The surface that this antibody Fv covered was mostly loop, with a tryptophan, a proline and several charged side chains on offer and a helix at one edge. It belongs to a glutaredoxin domain-containing protein from Actinomycetota.

The target sequence, possibly one domain of that protein, was: MTQGTPTQVDLYWRPGCGFCSSLRRQLDKLSIERVEHDIWDDPSHAAVVRQHADGNETVPTVVVGDVGMVNPSAAELVAHLAQHAPHLLPDGVEAPQPGAVGRALGKIFR

The starting antibody was: VH: QITLKESGPTLVKPTQTLTLTCTFSGFSLSTDDVIISWIRQPPGKALEWLASIFRSKPNGYNPSLKSRLTVTKDTSKNQVVLTMTNMDPVDTATYYCARSFDWSYDYWGQGTLVTVSS VL: DIQMTQSPSSLSTSVGDRVTITCRASQDIGNFLAWYQQKPGKAPKLLIYDATSLQSGVASRFSGSGSGTDFTFTISSLQPEDVATYFCQQGLSKHWTFGQGTKLEIK

In silico complex, binder last:
Amino acid sequence: MTQGTPTQVDLYWRPGCGFCSSLRRQLDKLSIERVEHDIWDDPSHAAVVRQHADGNETVPTVVVGDVGMVNPSAAELVAHLAQHAPHLLPDGVEAPQPGAVGRALGKIFR
Amino acid sequence: QITLKESGPTLVKPTQTLTLTCTFSGFSLSTDDVIISWIRQPPGKALEWLASIFRSKPNGYNPSLKSRLTVTKDTSKNQVVLTMTNMDPVDTATYYCARSFDWSYDYWGQGTLVTVSS
Amino acid sequence: DIQMTQSPSSLSTSVGDRVTITCRASQDIGNFLAWYQQKPGKAPKLLIYDATSLQSGVASRFSGSGSGTDFTFTISSLQPEDVATYFCQQGLSKHWTFGQGTKLEIK
């Protein structure tokens, strides 16, 4: 399927999500603009997440064009943008090294 | 140290309005991405979620009680206030305030028993 | 709203026994399920979140399993201090709902 150039970063999140707040803070620090969608406010947002997360409502989920990244790190998102949508990266933000994007699944800091 | 503590009347009469205050410390509702919820438990019965607040704004209300509930944040203090109108004896319960960091409640107040009777 | 149904409603068993409690959701909730312990006169204590993840400071004899609609909470070897009521809770919807509880007693 052929897609046009992605025009924005779509961040799907919900209130009280620790991974969501961590990602949002890192994206703010990097000045990465995005449109934020609260999946508890509108069921259509939860449906988008389910399309990318194998039917689950796992947040944060970031969508750029057709590509969904479930629970990505900021480094993983930057790497994706650098390779596939560099026009959405602010000037001076560098792609991270391979292997820098992993994190523990299913855990949040408490 | 994260703490939450409920305060308010322990006895109310039917039809009166209940006002409960949750005083918290060790985290910020304005900068931390956490939710404070009010949850009640009638004696010997299941927990029932009532209302939640996120970033000084109501996040949701229990649909069966929505017309009777208001949750607000006191901007001058680390306090969340629950108001529940038209109290009835079936509303007798222990009322908790609790914090969720994601969607599960990792910190709870001790609870306050509110008895509704003539 | 999502209804949570626990089984059994009460259970009496011996120290050292394996305890199993089940929770069923009225719809698919993925892994958005938590388990709580509540002792008389006390607030609930979070034991397990994300269906299987042990909360910090919780003894390893407690475990959870399942996904979707059917979930199981297990105490591998019952201790006297585990006498309590146990509740499940779904976290998929912001209209949080709890199971009715399972009262655990020692014979």
């Amino acid at each position: 399927m052929t897609q046009g150039t992605p025009t924005q970063v779509d961040l799907y999140w919900r209130p009280g999500c620790g991974f969501c707040s961590s990602l949002r803070r890192q994206l703010d620090k990097l000045s990465i603009e995005r449109v934020e969608h609260d999946i508890w406010d509108d069921p259509s947002h939860a449906a988008v997440v389910r399309q990318h997360a194998d039917g689950n409502e796992t947040v944060p989920t970031v969508v750029v064009g057709d590509v969904g990244m479930v629970n990505p790190s900021a480094a993983e998102l930057v790497a994706h943008l650098a390779q596939h949508a560099p026009h959405l990266l602010p000037d001076g933000v560098e792609a991270p090294q391979p292997g820098a994007v992993g994190r523990a699944l299913g855990k949040i800091f408490r | 140290q994260i703490t939450l503590k409920e305060s308010g009347p322990t006895l109310v009469k039917p039809t009166q309005t209940l006002t409960l205050t949750c005083t918290f410390s060790g985290f910020s509702l304005s900068t931390d991405d956490v939710i404070i919820s009010w949850i009640r438990q009638p004696p010997g019965k299941a927990l029932e979620w009532l209302a939640s607040i996120f970033r000084s704004k109501p996040n949701g209300y229990n649909p069966s009680l929505k017309s009777r509930l208001t949750v607000t944040k006191d901007t001058s203090k680390n306090q969340v206030v629950l108001t529940m109108t038209n109290m009835d004896p079936v509303d007798t319960a222990t009322y908790y305030c609790a914090r969720s960091f994601d969607w599960s409640y990792d910190y709870w107040g001790q609870g306050t028993l509110v008895t509704v009777s003539s | 709203d999502i209804q949570m149904t626990q089984s059994p409603s009460s259970l009496s068993t011996s120290v050292g026994d394996r305890v199993t409690i089940t929770c069923r959701a009225s719809q698919d909730i993925g892994n958005f399920l938590a388990w709580y312990q509540q002792k008389p006169g006390k607030a609930p204590k979070l034991l397990i979140y994300d269906a299987t993840s042990l909360q910090s400071g919780v003894a390893s004899r407690f475990s959870g399993s399942g996904s979707g609609t059917d979930f199981t909470f297990t105490i591998s070897s019952l201790q006297p201090e585990d006498v309590a009521t146990y509740f499940c809770q779904q976290g998929l919807s912001k209209h949080w709902t709890f199971g009715q509880g399972t009262k655990l007693e020692i014979k």

All structures and binding changes here were computed, and none was measured. Residues are numbered sequentially along each chain, without an antibody scheme. Binder residues are marked heavy or light, and all others belong to the target.

## Step 1: Two glutamates and a leucine

The first changes were heavy S104E and light F32L/G91E. Heavy Ser104 had no steady partner, light Phe32 rested against Glu57, and light Gly91 grazed Trp40. Predicted affinity fell. The variant could not be placed reliably on the target, so no contacts explain the loss, though added negative charge may be unwelcome near Glu57.

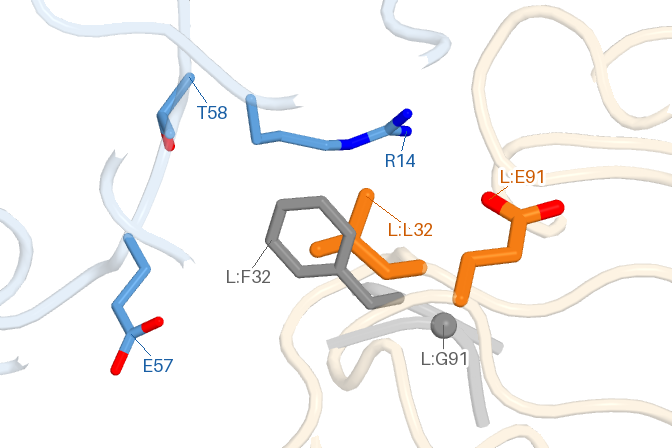
Light F32L/G91E is shown by Arg14, Glu57 and Thr58, with old side chains gray, new ones orange and target residues blue. Each close-up shows one of several predicted models, with close polar atoms joined by dashes; the description keeps to bonds found in a majority of the models.

## Step 2: Close relatives in CDR-H3

Heavy F101Y/D102E altered two neighbours. Heavy Phe101 lay against Gly18, while heavy Asp102 made a salt bridge to Arg14 and backbone hydrogen bonds with Arg14 and Gly16. This was a poorer predicted binder than the start, with no dependable pose. Glutamate keeps the charge, but its extra length may have spoiled the geometry.

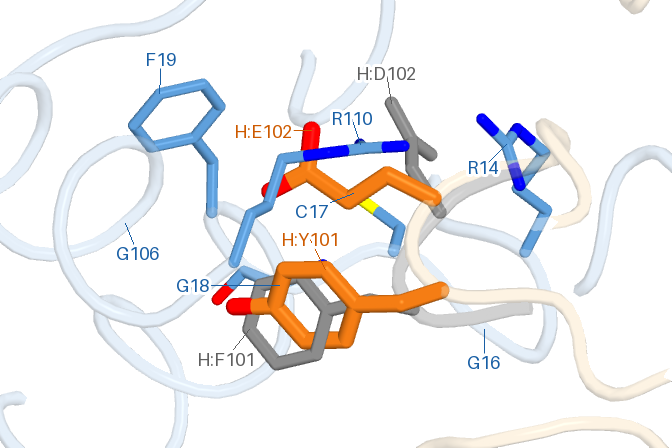
Heavy F101Y/D102E appears with Arg14, Gly16, Gly18 and Arg110.

## Step 3: Moving a negative charge

Heavy D102S replaced the partner of Arg14, while light G30D/Y49L changed residues that only brushed Asn56 and Lys107, respectively. The result was inferior by the score. Its contacts were uncertain, but serine cannot form a salt bridge, which is one plausible cost.

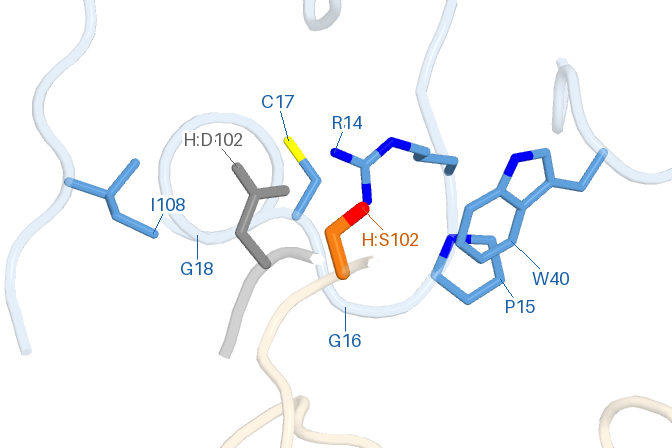
Heavy D102S is laid onto the earlier pose beside Arg14, Pro15 and Gly16.

## Step 4: Leucine and phenylalanine

Next came heavy F101L and light K94F, at side chains that leaned on Gly18 and Trp40, respectively. Predicted affinity dropped below that of the start. Without a trustworthy structure, the loss of the heavy-chain ring could not be weighed against the loss of the light-chain charge.

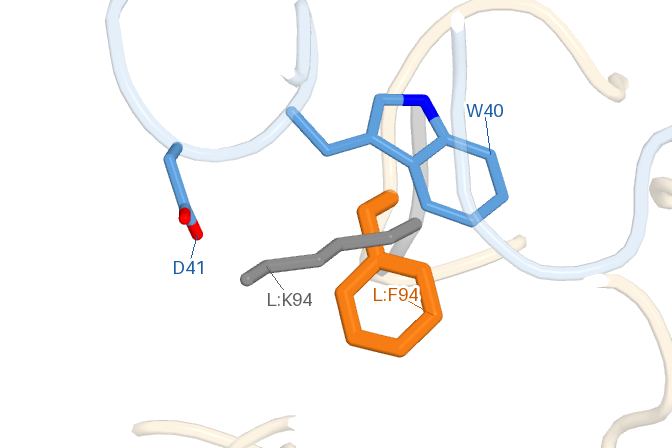
Light K94F is overlaid on the earlier pose near Trp40 and Asp41.

## Step 5: One ring added, another removed

Heavy N59Y/W103G enlarged a residue touching Pro15 and removed the side chain that lay against Arg14. The pair made a poorer predicted binder, and its placement was unclear. Glycine may have left a gap or loosened CDR-H3, although this step did not separate the changes.

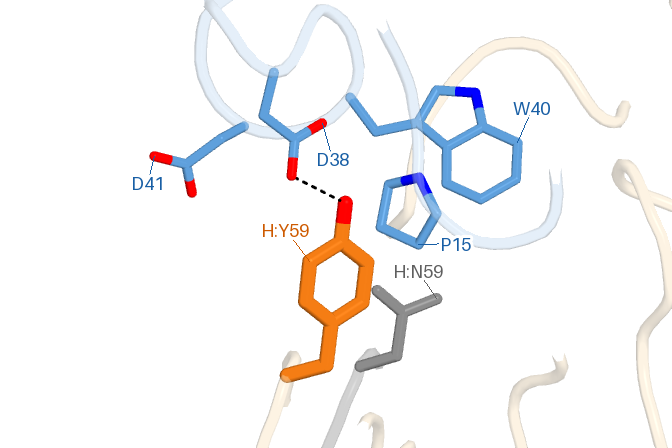
Heavy N59Y is drawn with Pro15, Asp38, Trp40 and Asp41.

## Step 6: Changes in three loops

Heavy D33G came with light F32Y/L92V. Heavy Asp33 had sat against Ser21 in the helix. Both light residues had touched Glu57, and light Leu92 also made a backbone hydrogen bond to Trp40. By the score, the variant was inferior. No reliable pose emerged, so reduced packing by the two smaller residues is only a guess.

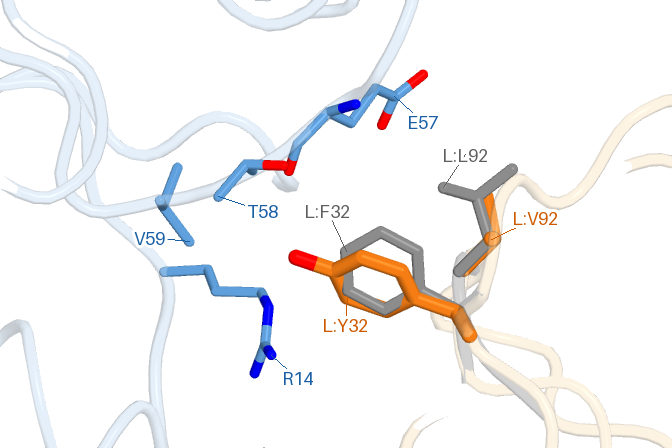
Light F32Y/L92V is placed on the earlier pose with Arg14, Glu57 and Thr58.

## Step 7: Three conservative swaps

Heavy I35L reshaped a side chain nestled against Pro15, Gly16 and Trp40. With it came light F32Y/S93T, where the old residues met Glu57 and skimmed Trp40, respectively. Predicted affinity declined. Mild as these changes looked, the modelled complex was too uncertain to reveal a cause.

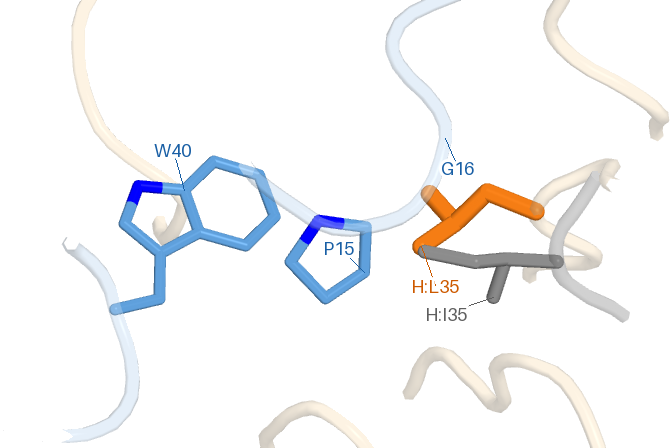
Heavy I35L is seen beside Pro15, Gly16 and Trp40.

## Step 8: Two serines

Heavy S104Q and light S93Y enlarged two serines, the first without a steady contact and the second just reaching Trp40. This too was a poorer predicted binder. Crowding is conceivable, but there was no secure pose in which to check.

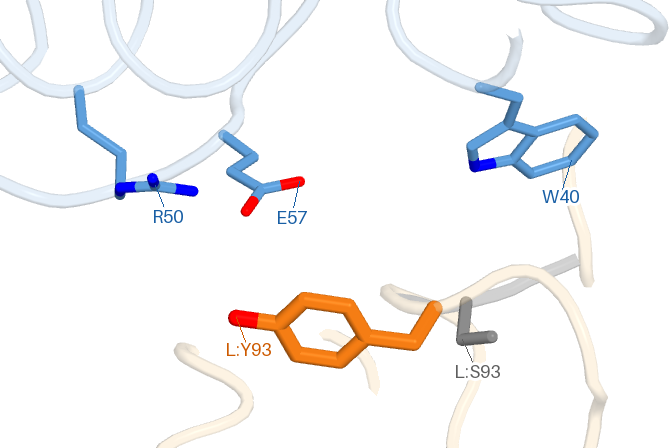
Light S93Y is superimposed on the earlier pose near Trp40, Arg50 and Glu57.

## Step 9: CDR-H1 and CDR-L2

Heavy D33T changed the residue resting on Ser21, and light S53Y changed one with no regular partner. The combination proved inferior by the score and could not be positioned with confidence. Both replacements of heavy Asp33 had now lost, hinting that its carboxylate mattered, though neither came alone.

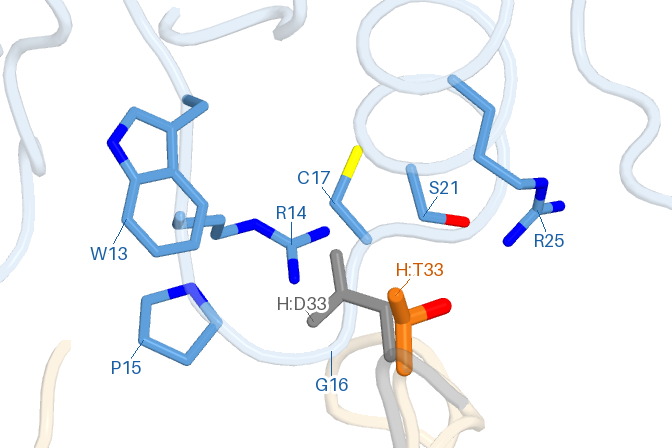
Heavy D33T is laid over the earlier pose with Gly16, Ser21 and Arg25.

## Step 10: A proline and two acids

In heavy F54D/D102P/D106E, the first position had covered Trp13 and Pro15, the second had held Arg14 and Gly16, and the third had no lasting contact. Predicted affinity fell, leaving the start as the best design so far. The pose was unresolved. Proline lacks both a charge and a backbone NH, and aspartate offers little nonpolar surface, so either could have hurt.

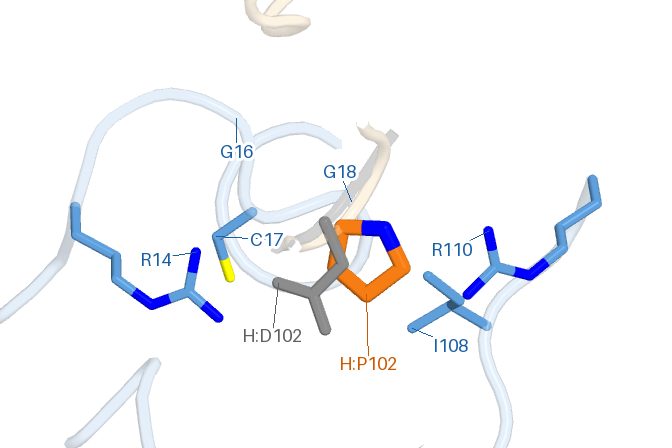
Heavy D102P is set on the earlier pose beside Arg14, Gly16 and Gly18.

## Step 11: Around Pro15 and Trp40

Heavy N59Y returned, now with light S93T/W96F. Heavy Asn59 had touched Pro15, while light Ser93 grazed Trp40 and light Trp96 pressed against it. Predicted affinity rose, and this became the best design so far.

Heavy Tyr59 lay against both Pro15 and Trp40 and hydrogen-bonded to Asp38. The light residues kept their predecessors' contacts. Heavy Trp103 gained packing on Trp40, while heavy Ile35 lost its packing on Gly16 and Trp40, and heavy Asp102 lost its backbone bond to Arg14.

Tyrosine plausibly suits this spot because it offers a ring to two nonpolar neighbours and a hydroxyl to an acid, though the gain belongs to the trio. Heavy N59Y and light S93T had each appeared in a losing variant, so a losing combination need not condemn its members.

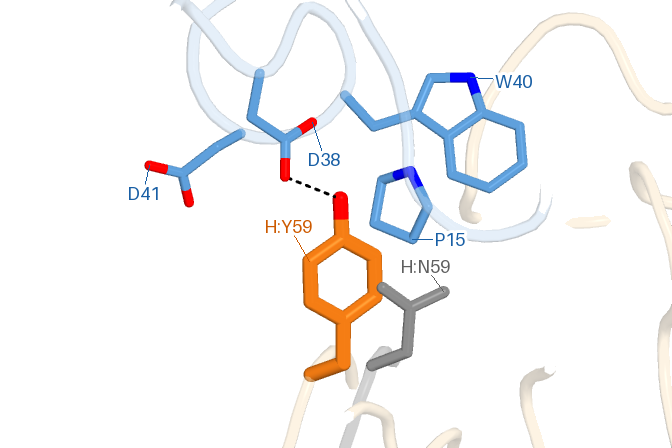
Heavy N59Y is shown among Pro15, Asp38, Trp40 and Asp41.

## Step 12: Two rings and a glutamate

On that new background, heavy D102Y was joined by light Y49E/T93F. Heavy Asp102 still paired with Arg14 and bonded to Gly16, light Tyr49 had no steady contact, and light Thr93 brushed Trp40. The variant was a far poorer predicted binder, without a credible pose. Every replacement of heavy Asp102 had accompanied a loss, suggesting that a short acid suits Arg14, although other changes were always present.

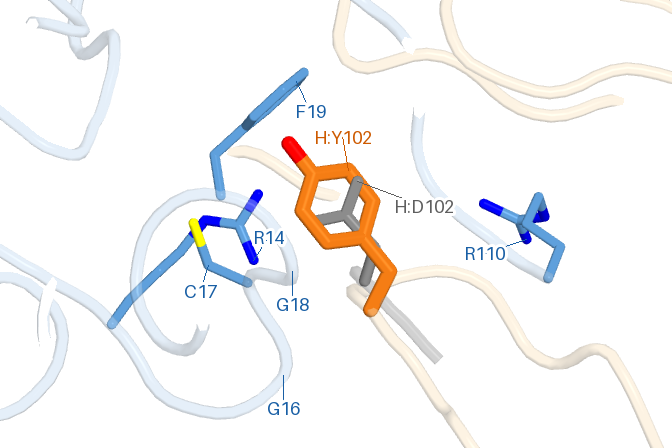
Heavy D102Y is overlaid on the earlier pose with Arg14, Gly16 and Arg110.

## Step 13: A hydroxyl and a carboxylate

Heavy F54Y modified the ring lying on Trp13 and Pro15, and light G30E added a side chain where there had been no stable contact. The pair was superior by the score and was carried forward.

Light Glu30 now rested on Asn56 and hydrogen-bonded to the backbone of Glu57, while heavy Tyr54 kept only Pro15. Heavy Asp102 regained its backbone bond to Arg14, and heavy Arg55 no longer sat near the similarly charged Arg24. Packing was lost between heavy Asp33 and Ser21, and between heavy Ile35 and Pro15. The new light-chain foothold and reduced repulsion may have outweighed those losses.

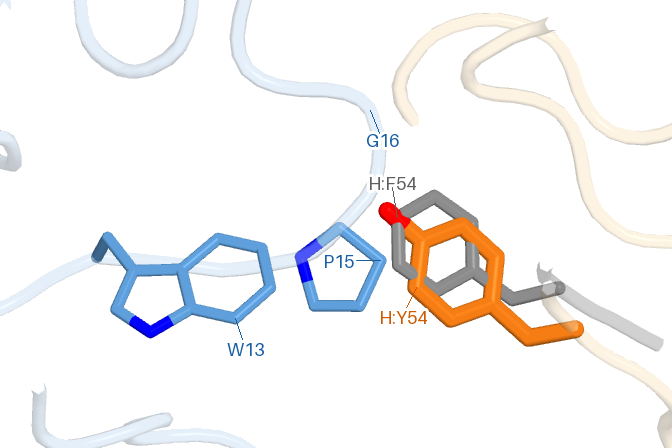
Heavy F54Y appears beside Trp13, Pro15 and Gly16.

## Step 14: Three nonpolar replacements

Heavy I35L/Y105F was combined with light L92F. Heavy Ile35 by now only skimmed Pro15 and Trp40, heavy Tyr105 had no regular partner, and light Leu92 touched Glu57 and bonded through its backbone to Trp40. Predicted affinity fell sharply.

Light Phe92 nevertheless kept both interactions, heavy Leu35 met Pro15, heavy Trp103 gained packing on Arg14, and heavy Phe105 remained unengaged. These contacts do not explain the fall. A bulky nonpolar ring may suit Glu57 poorly, or the lost hydroxyl may have mattered within the antibody.

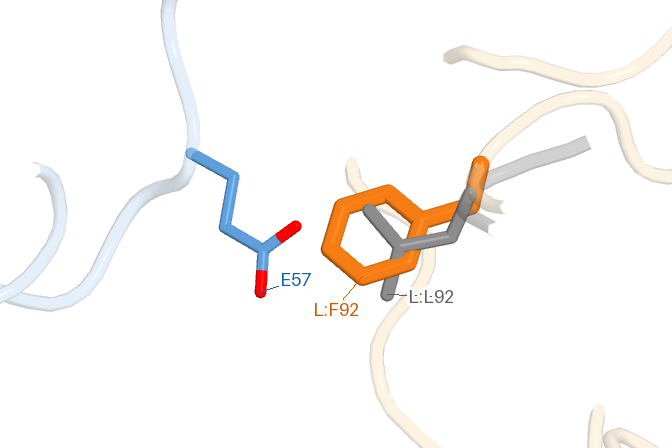
Light L92F is drawn next to Glu57.

## Step 15: Asparagines in CDR-L1

Heavy Y105F, at a position still without a partner, was tried with light E30N/F32N. Light Glu30 had engaged Asn56 and Glu57, and light Phe32 just reached Arg14. This was a poorer predicted binder than the step 13 design.

Light Asn30 merely brushed Asn56 and lacked the bond to Glu57, and neither of the other new residues made steady contact. Light Leu92 lost its packing on Glu57, heavy Ile35 regained Pro15, and heavy Asp102 traded its backbone bond with Arg14 for one with Gly16. A looser hold around Glu57 is a reasonable explanation, though heavy Y105F may have contributed.

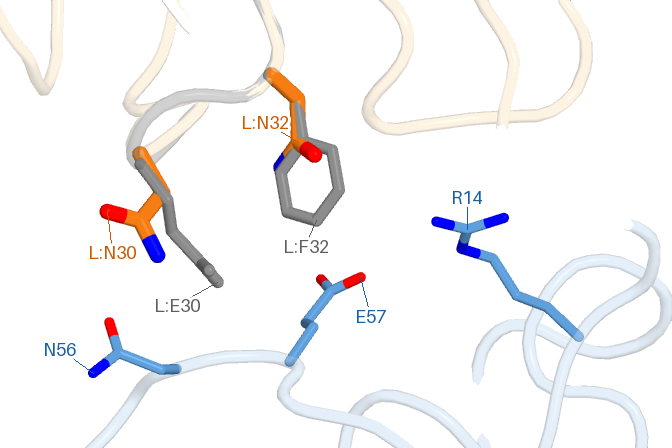
Light E30N/F32N is seen with Arg14, Asn56 and Glu57.

## Step 16: An arginine and two reversions

Heavy Y59R replaced the tyrosine spanning Pro15, Trp40 and Asp38. Light E30G/T93S restored the starting residues at one site holding Asn56 and Glu57 and another grazing Trp40. The result was far inferior by the score, and its binding mode was uncertain. Arginine might have paired with Asp38, but giving up both the ring and the glutamate probably cost more than it could offer.

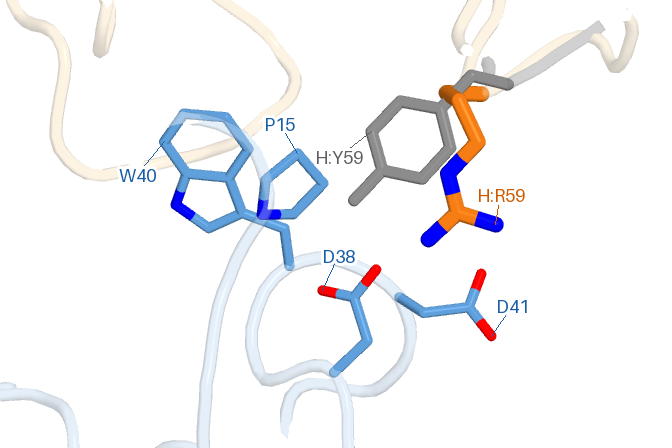
Heavy Y59R is placed on the earlier pose among Pro15, Asp38, Trp40 and Asp41.

## Step 17: Leucine, lysine and histidine

Heavy I35L and light F32K/L92H were made on the step 13 design. Heavy Ile35 had faint contact with Pro15 and Trp40, as light Phe32 did with Arg14, while light Leu92 met Glu57 and bonded to Trp40. Predicted affinity rose, and all three changes were kept.

Heavy Leu35 grazed Pro15, light Lys32 grazed Arg14, and light His92 preserved both interactions of the leucine, so the contacts leave the gain unexplained. Lysine and histidine may suit the surroundings of acidic Glu57 better than nonpolar groups do. That would fit the losses with valine and phenylalanine at light position 92, but no variant isolated the effect.

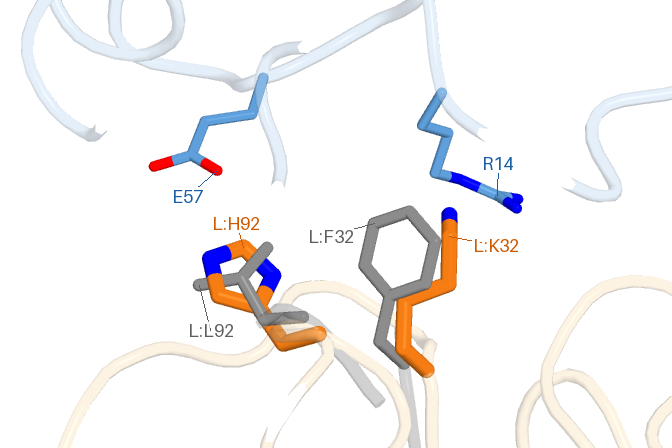
Light F32K/L92H is shown with Arg14 and Glu57.

## The resulting design

Step 17 gave the overall best, a far better predicted binder than the start. It carried heavy I35L/F54Y/N59Y and light G30E/F32K/L92H/S93T/W96F.

Its sequence was: VH: QITLKESGPTLVKPTQTLTLTCTFSGFSLSTDDVLISWIRQPPGKALEWLASIYRSKPYGYNPSLKSRLTVTKDTSKNQVVLTMTNMDPVDTATYYCARSFDWSYDYWGQGTLVTVSS VL: DIQMTQSPSSLSTSVGDRVTITCRASQDIENKLAWYQQKPGKAPKLLIYDATSLQSGVASRFSGSGSGTDFTFTISSLQPEDVATYFCQQGHTKHFTFGQGTKLEIK

In its confidently modelled interface, several unchanged residues also had new roles. Heavy Asp33 hydrogen-bonded to Ser21 and the backbone of Gly16, and light Lys94 formed a salt bridge with Asp41. The target's terminal Arg110 was held by heavy Phe101, heavy Ser104 and light Tyr49.

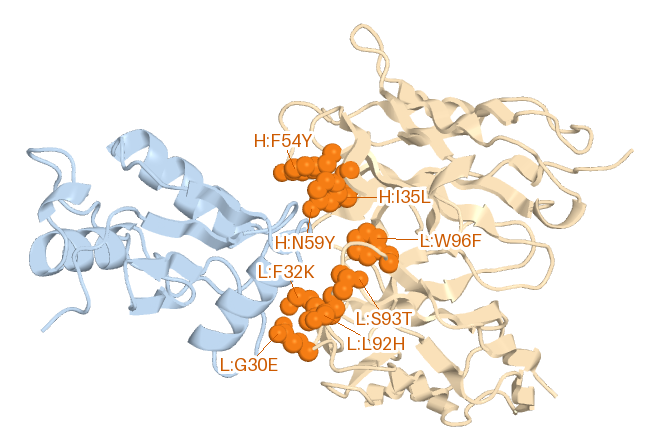
The whole final complex is shown with the target pale blue, the binder pale orange and side chains that differ from the start as orange spheres.

## What this target wants

So what should we offer this surface? The predictions favor aromatic cover for its nonpolar patch: heavy Tyr54 on Trp13 and Pro15, heavy Trp103 and light Phe96 on Trp40, and heavy Tyr59 spanning Pro15 and Trp40 while bonding to Asp38. Around that patch, they favor matched polar partners: a short acid at heavy 102 for Arg14, aspartate at heavy 33 for Gly16 and Ser21, and lysine at light 94 for Asp41. Near Glu57, they favor a glutamate at light 30 that reaches the backbone, and histidine at light 92 together with lysine at light 32.

They argue against replacing heavy Asp102, stripping the rings from heavy 54, 59, 101 or 103, shortening light Glu30, or putting a large nonpolar ring at light 92. Because every change came with others, these preferences are best supported in the combinations that were modelled.